# Refining a nanobody against Immunity protein 51

The starting design was a 112-residue nanobody (VHH) directed at Immunity protein 51 from Actinokineospora iranica. All structures and binding outcomes described here were predicted by computer, and none was measured in an assay.

Target sequence: MILNWPVLVFDFDLVPYVVHDQRYLVGIAESPETVDELVAVFDSEGNRFRVEFTGEIPGLIPEGGDAEELRGMVRQAVTRYPKEFTKVLQAAEIDTLPISDLVRLVCARIKV

Starting design: EVQLVESGGGLVQAGGSLRLSCVASGIITDDSLMAWYRQPPGNERDWVATIIRSGTIYADSVKGRFTVSRDNAKNTLYLQMNSLEPEDTATYYCWDLDSDIWGQGTLVTVSS

Residues are numbered sequentially along each chain, not by an antibody scheme. The binder sat against a patch of helices and loops near the target's C-terminus. In its CDR2, T50 hydrogen-bonded to target E93, I52 lay against target L97 and D101, S54 met target P98, and I57 covered target A92, E93, T96 and L97. In CDR3, the binder's own L97 touched target R109, and D98 formed a salt bridge with target R104. From the framework, E44 paired with target K87, and W47 rested on target Q90, A92 and E93.

## G55S

The first change put serine in place of binder G55, a CDR2 residue with no lasting target contact. With G55S, the complex was predicted to be far more stable, and this became the best design so far.

The serine hydrogen-bonded to target D101. Elsewhere, binder D31 gained a salt bridge to target R104, binder L33 met target L105, and binder I52 traded target L97 for R104. A small hydroxyl group suits a carboxylate, and this bond may have settled the neighbouring loops against the helix.

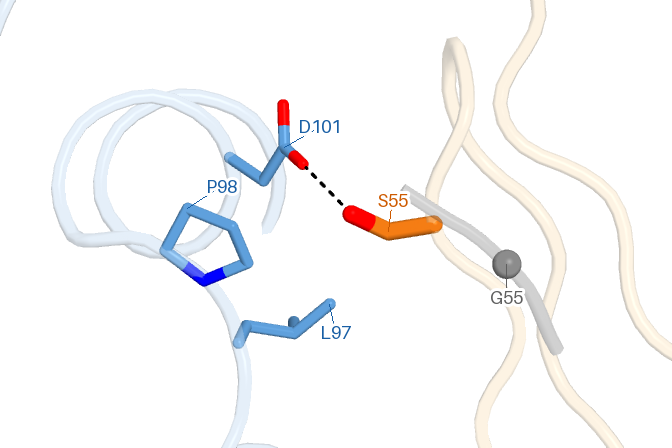
G55S beside target L97, P98 and D101, with the old side chain gray, the new one orange and target residues blue. Dashes in these pictures mark polar contacts in a single prediction; only those that persist from model to model count as bonds in the text.

## L33A

Binder L33, in CDR1, rested on target L105 and was shortened to alanine. In the prediction, this variant's engagement with the target likely faded.

Alanine only grazed target R104, and binder D31 lost its salt bridge to that residue. New contacts from binder I52 and R53 did not compensate, suggesting that position 33 needed more than a methyl group to reach the helix.

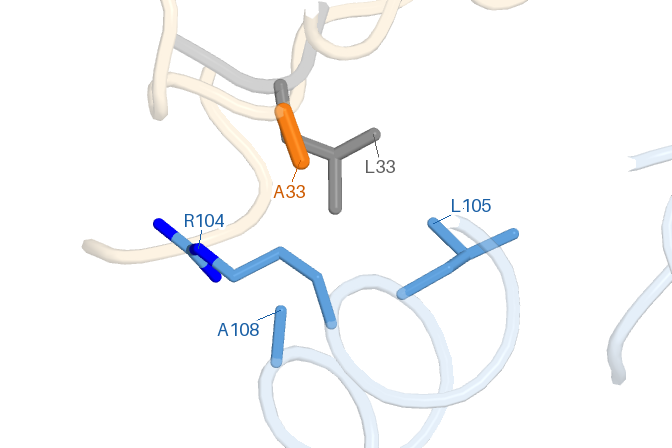
L33A with target R104, L105 and A108.

## L33W

The same leucine, against target L105, was next enlarged to tryptophan. Modelled with the target, L33W was seemingly a much weaker binder.

No reliable binding arrangement emerged, so there were no contacts to interpret. The indole ring may have been too large for the space.

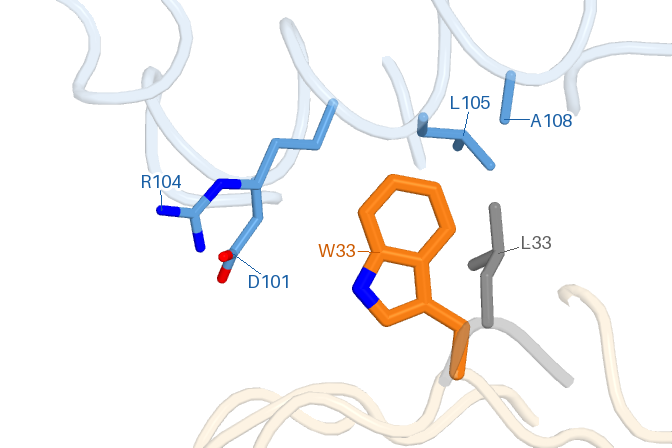
L33W with target D101, R104, L105 and A108.

## L97F

Binder L97, which touched target R109, became phenylalanine. With this change, the complex was expected to be far less stable.

The ring reached target A108 as well as R109, and salt bridges appeared elsewhere. However, target R104 lost its salt bridge with binder D98 and its hydrogen bond with the backbone of binder D31. The added bulk probably shifted the binder away from these interactions.

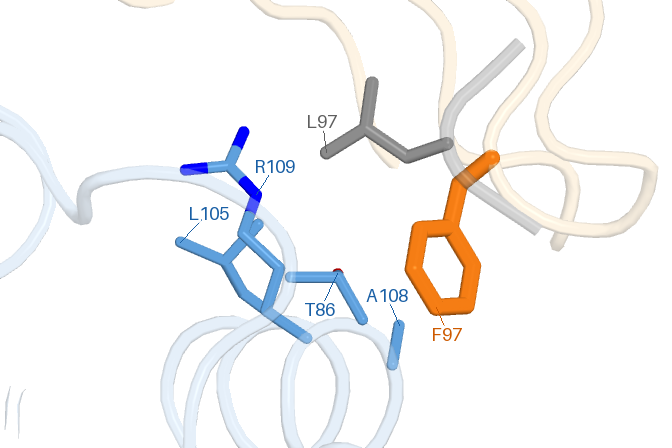
Binder change L97F with target T86, L105, A108 and R109.

## I57F

Binder I57 lay across target A92, E93 and L97 and was replaced by phenylalanine. The variant's predicted engagement fell sharply.

It could not be placed on the target with confidence. Phenylalanine preserved the hydrophobic character, so size or shape was the likelier problem.

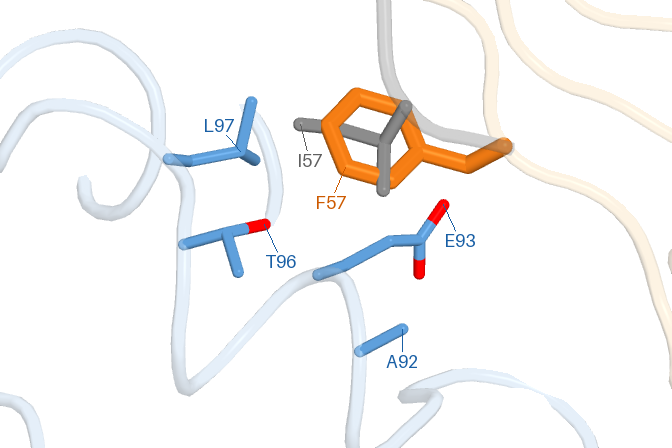
I57F with target A92, E93, T96 and L97.

## I57H

Histidine was then tried in place of the same isoleucine, over target A92, E93 and L97. The modelled variant appeared to bind far more weakly.

Its position on the target was also uncertain. A flat, polar ring was plausibly a poor match for a patch lined with alanine and leucine.

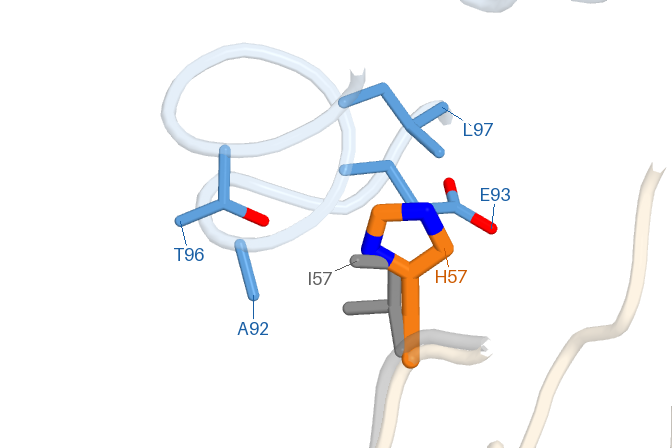
I57H laid onto the earlier design's pose, with target A92, E93, T96 and L97.

## I57V

Valine removed a single carbon from binder I57, at the same contact with target A92, E93 and L97. Once the binder acquired I57V, the computed complex was more stable, and the best design so far now carried G55S and I57V.

Valine touched the same residues, so the contacts alone did not explain the gain. Taken with the ring substitutions, the result suggested a tight site suited to a compact aliphatic group.

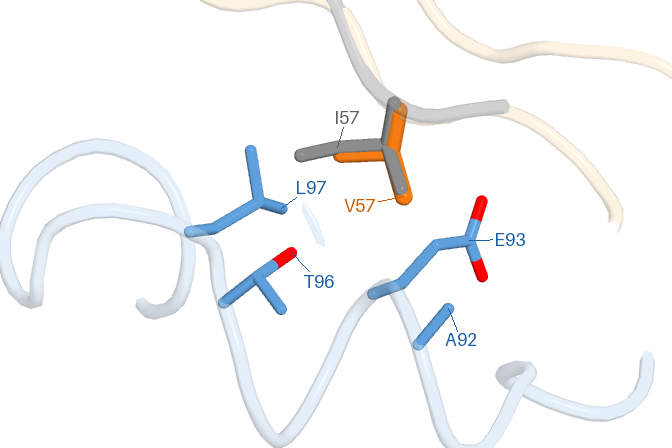
I57V with target A92, E93, T96 and L97.

## W95E and D98W

Two CDR3 residues changed together: W95, which leaned on target K87, became glutamate, and D98, paired with target R104, became tryptophan. Engagement was predicted to remain about steady, and the pair was not kept.

Binder E95 formed salt bridges with target K87 and R109, while W98 gave up target R104 and lay on target C107 and A108. Gains at one basic site may have offset losses at another, but neither change was isolated.

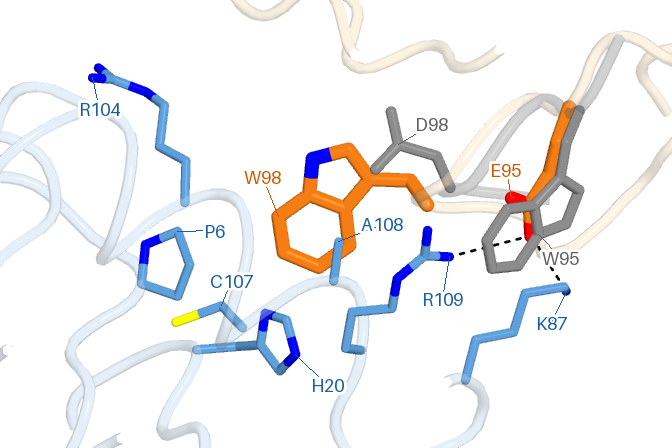
W95E and D98W with target P6, H20, K87, R104, C107, A108 and R109.

## L33V and L97V

Binder L33, on target L105, and binder L97, on target R109, both became valine. Modelled in the complex, this variant was seemingly a stronger binder. Both changes joined G55S and I57V in the best design so far.

Binder V33 now met target R104 and A108, and V97 met target A108 and R109. Binder Y37, R53 and W95 gained contacts with target K87, R104 and R109, respectively. Shorter branched side chains may have let the surfaces sit closer, although the credit could not be divided between them.

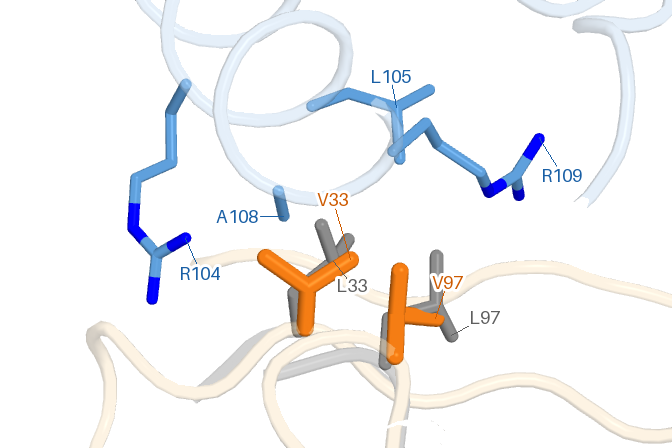
Binder changes L33V and L97V with target R104, L105, A108 and R109.

## V97T

Binder V97, against target A108 and R109, was changed to threonine, which has a similar shape but a hydroxyl in place of a methyl. The resulting complex was predicted to be less stable.

Threonine kept target A108 but lost R109, and binder V33 and Y37 slipped off target R104 and K87, respectively. The site apparently preferred a nonpolar surface, perhaps to lie along the hydrocarbon part of the arginine.

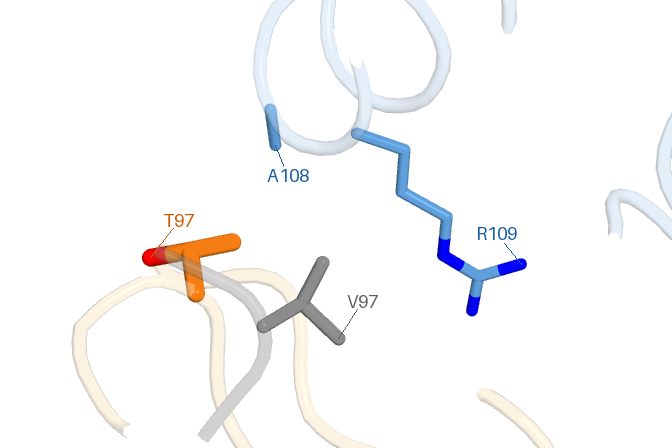
V97T with target A108 and R109.

## D98F

Phenylalanine replaced binder D98, the salt-bridge partner of target R104. The variant's computed engagement likely weakened.

The ring settled on target A108, while target R104 lost the salt bridge, the backbone hydrogen bond from binder D31 and its contact with binder V33. Made alone, this change suggested that the charge pair was worth more than the new hydrophobic contact.

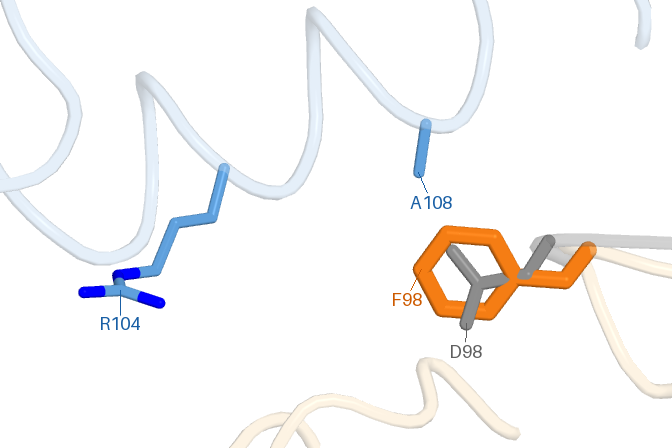
D98F with target R104 and A108.

## R53K

Binder R53, in CDR2, became lysine. The arginine had paired with target D101, hydrogen-bonded to the backbone of target S100 and pressed against the similarly charged target R104. In the model, R53K seemed no different as a binder, and arginine stayed.

Lysine kept only the salt bridge to target D101. Relief from charge repulsion may have balanced the lost contacts.

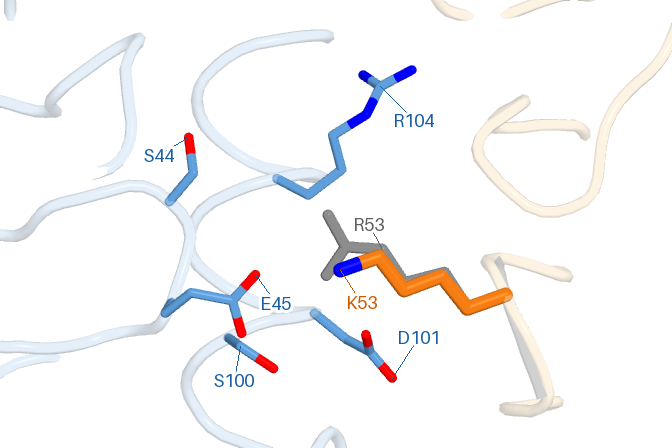
R53K with target S44, E45, S100, D101 and R104.

## V97I

Isoleucine added one carbon to binder V97, which touched target A108 and R109. With V97I, the complex was expected to be less stable.

Those contacts persisted, and binder I52 even gained target L97 and L105, so they offered no clear explanation. A tight size limit would fit this result and the earlier ones at this position.

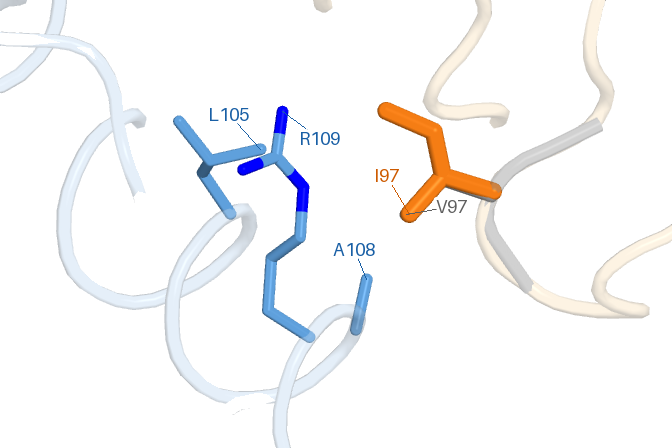
V97I with target L105, A108 and R109.

## I52K and D98E

Binder I52, resting on target D101 and R104, became lysine, while binder D98, paired with target R104, was lengthened to glutamate. Predicted engagement dropped steeply.

The model gave no trustworthy placement. Lysine may have been repelled by target R104, or glutamate may have misaligned the salt bridge, but the two effects could not be separated.

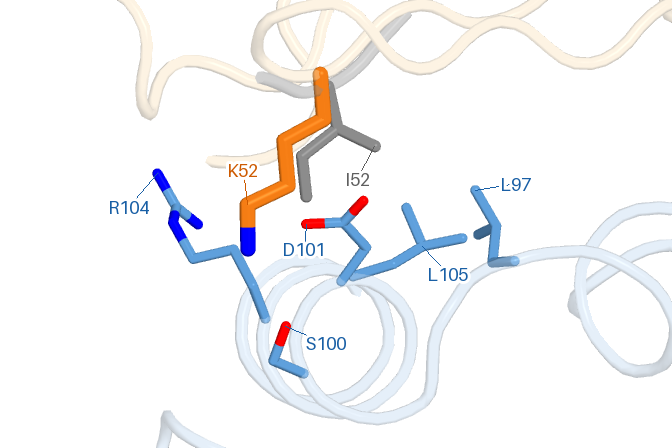
I52K laid onto the earlier design's pose, with target L97, S100, D101, R104 and L105.

## V33W

Binder V33, against target R104 and A108, was changed to tryptophan. Modelled with the target, the variant looked like a far weaker binder.

As with L33W, the binding geometry was unresolved. The same result in two backgrounds strengthened the inference that a large ring did not fit here.

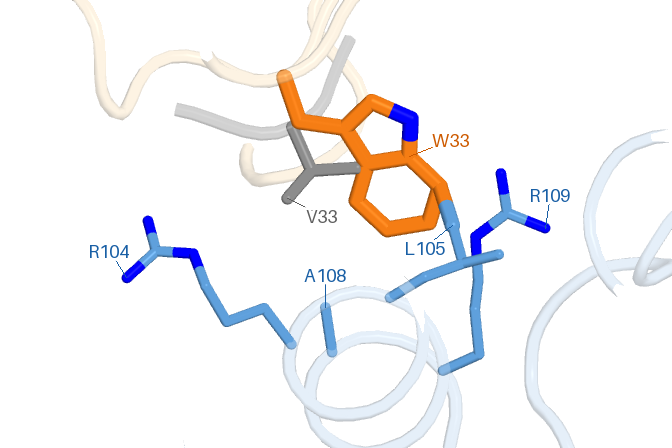
V33W with target R104, L105, A108 and R109.

## S32W and S55I

Binder S32, which only brushed target R104, became tryptophan, and binder S55, hydrogen-bonded to target D101, became isoleucine. With both changes, the complex was computed to be much less stable.

No dependable structure of the complex resulted. Isoleucine lacks the hydroxyl that bonded to target D101, and tryptophan may have crowded CDR1, so either or both could have been responsible.

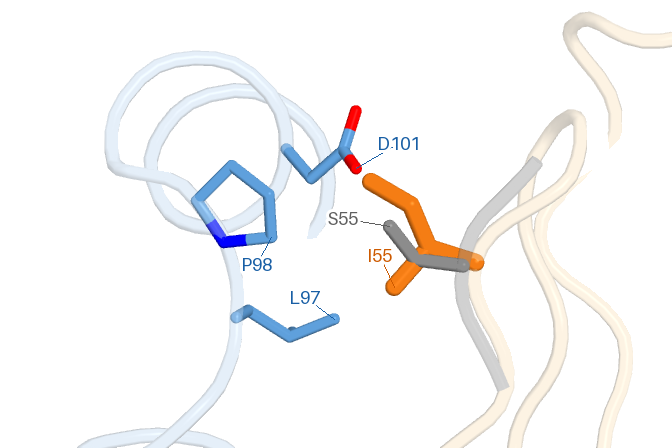
S55I laid onto the earlier design's pose, with target L97, P98 and D101.

## V97Y and D98W

Tyrosine replaced binder V97, on target A108 and R109, and tryptophan replaced binder D98, the partner of target R104. This variant's engagement was predicted to fade greatly.

Tyrosine touched target L105, A108 and R109 and hydrogen-bonded to the last, but tryptophan found no lasting partner. The salt bridge was gone, as was the backbone hydrogen bond from binder D31 to target R104. Added bulk and lost charge plausibly outweighed the new contacts, in unknown proportions.

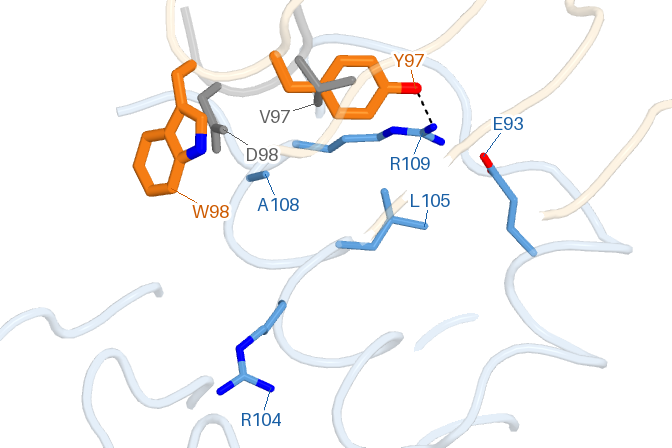
V97Y and D98W with target E93, R104, L105, A108 and R109.

## The final design: L33V, G55S, I57V and L97V

The best design overall carried these four changes. It had a confidently modelled interface and was predicted to bind far better than the starting design.

Final sequence: EVQLVESGGGLVQAGGSLRLSCVASGIITDDSVMAWYRQPPGNERDWVATIIRSSTVYADSVKGRFTVSRDNAKNTLYLQMNSLEPEDTATYYCWDVDSDIWGQGTLVTVSS

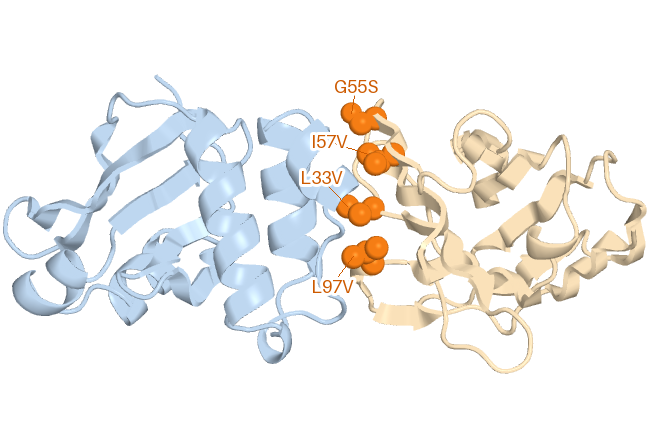
The whole final complex, with the target pale blue, the binder pale orange and the side chains that differ from the start as orange spheres.

## What this target wants from a binder

The predictions favored complementary partners for target D101 and R104. The aspartate was served by serine at binder position 55 and a positive charge at 53, either arginine or lysine. Target R104 was held by binder D31 and D98, with I52 alongside.

Around these polar contacts, the predictions favored compact, branched hydrophobic side chains: valine at binder position 57 over target A92, E93 and L97, and valines together at 33 and 97 around target A108. Binder W47 and T50 at target E93, and Y37, W95 and W102 at target K87, also supported the interface, though none was varied alone.

The predictions argued against rings at binder positions 33, 57 and 97, alanine at 33, threonine or isoleucine at 97, and removing the charge at 98 without compensation. Larger side chains sometimes touched more of the target, but predicted binding was best with small ones that left the interactions around target R104 intact.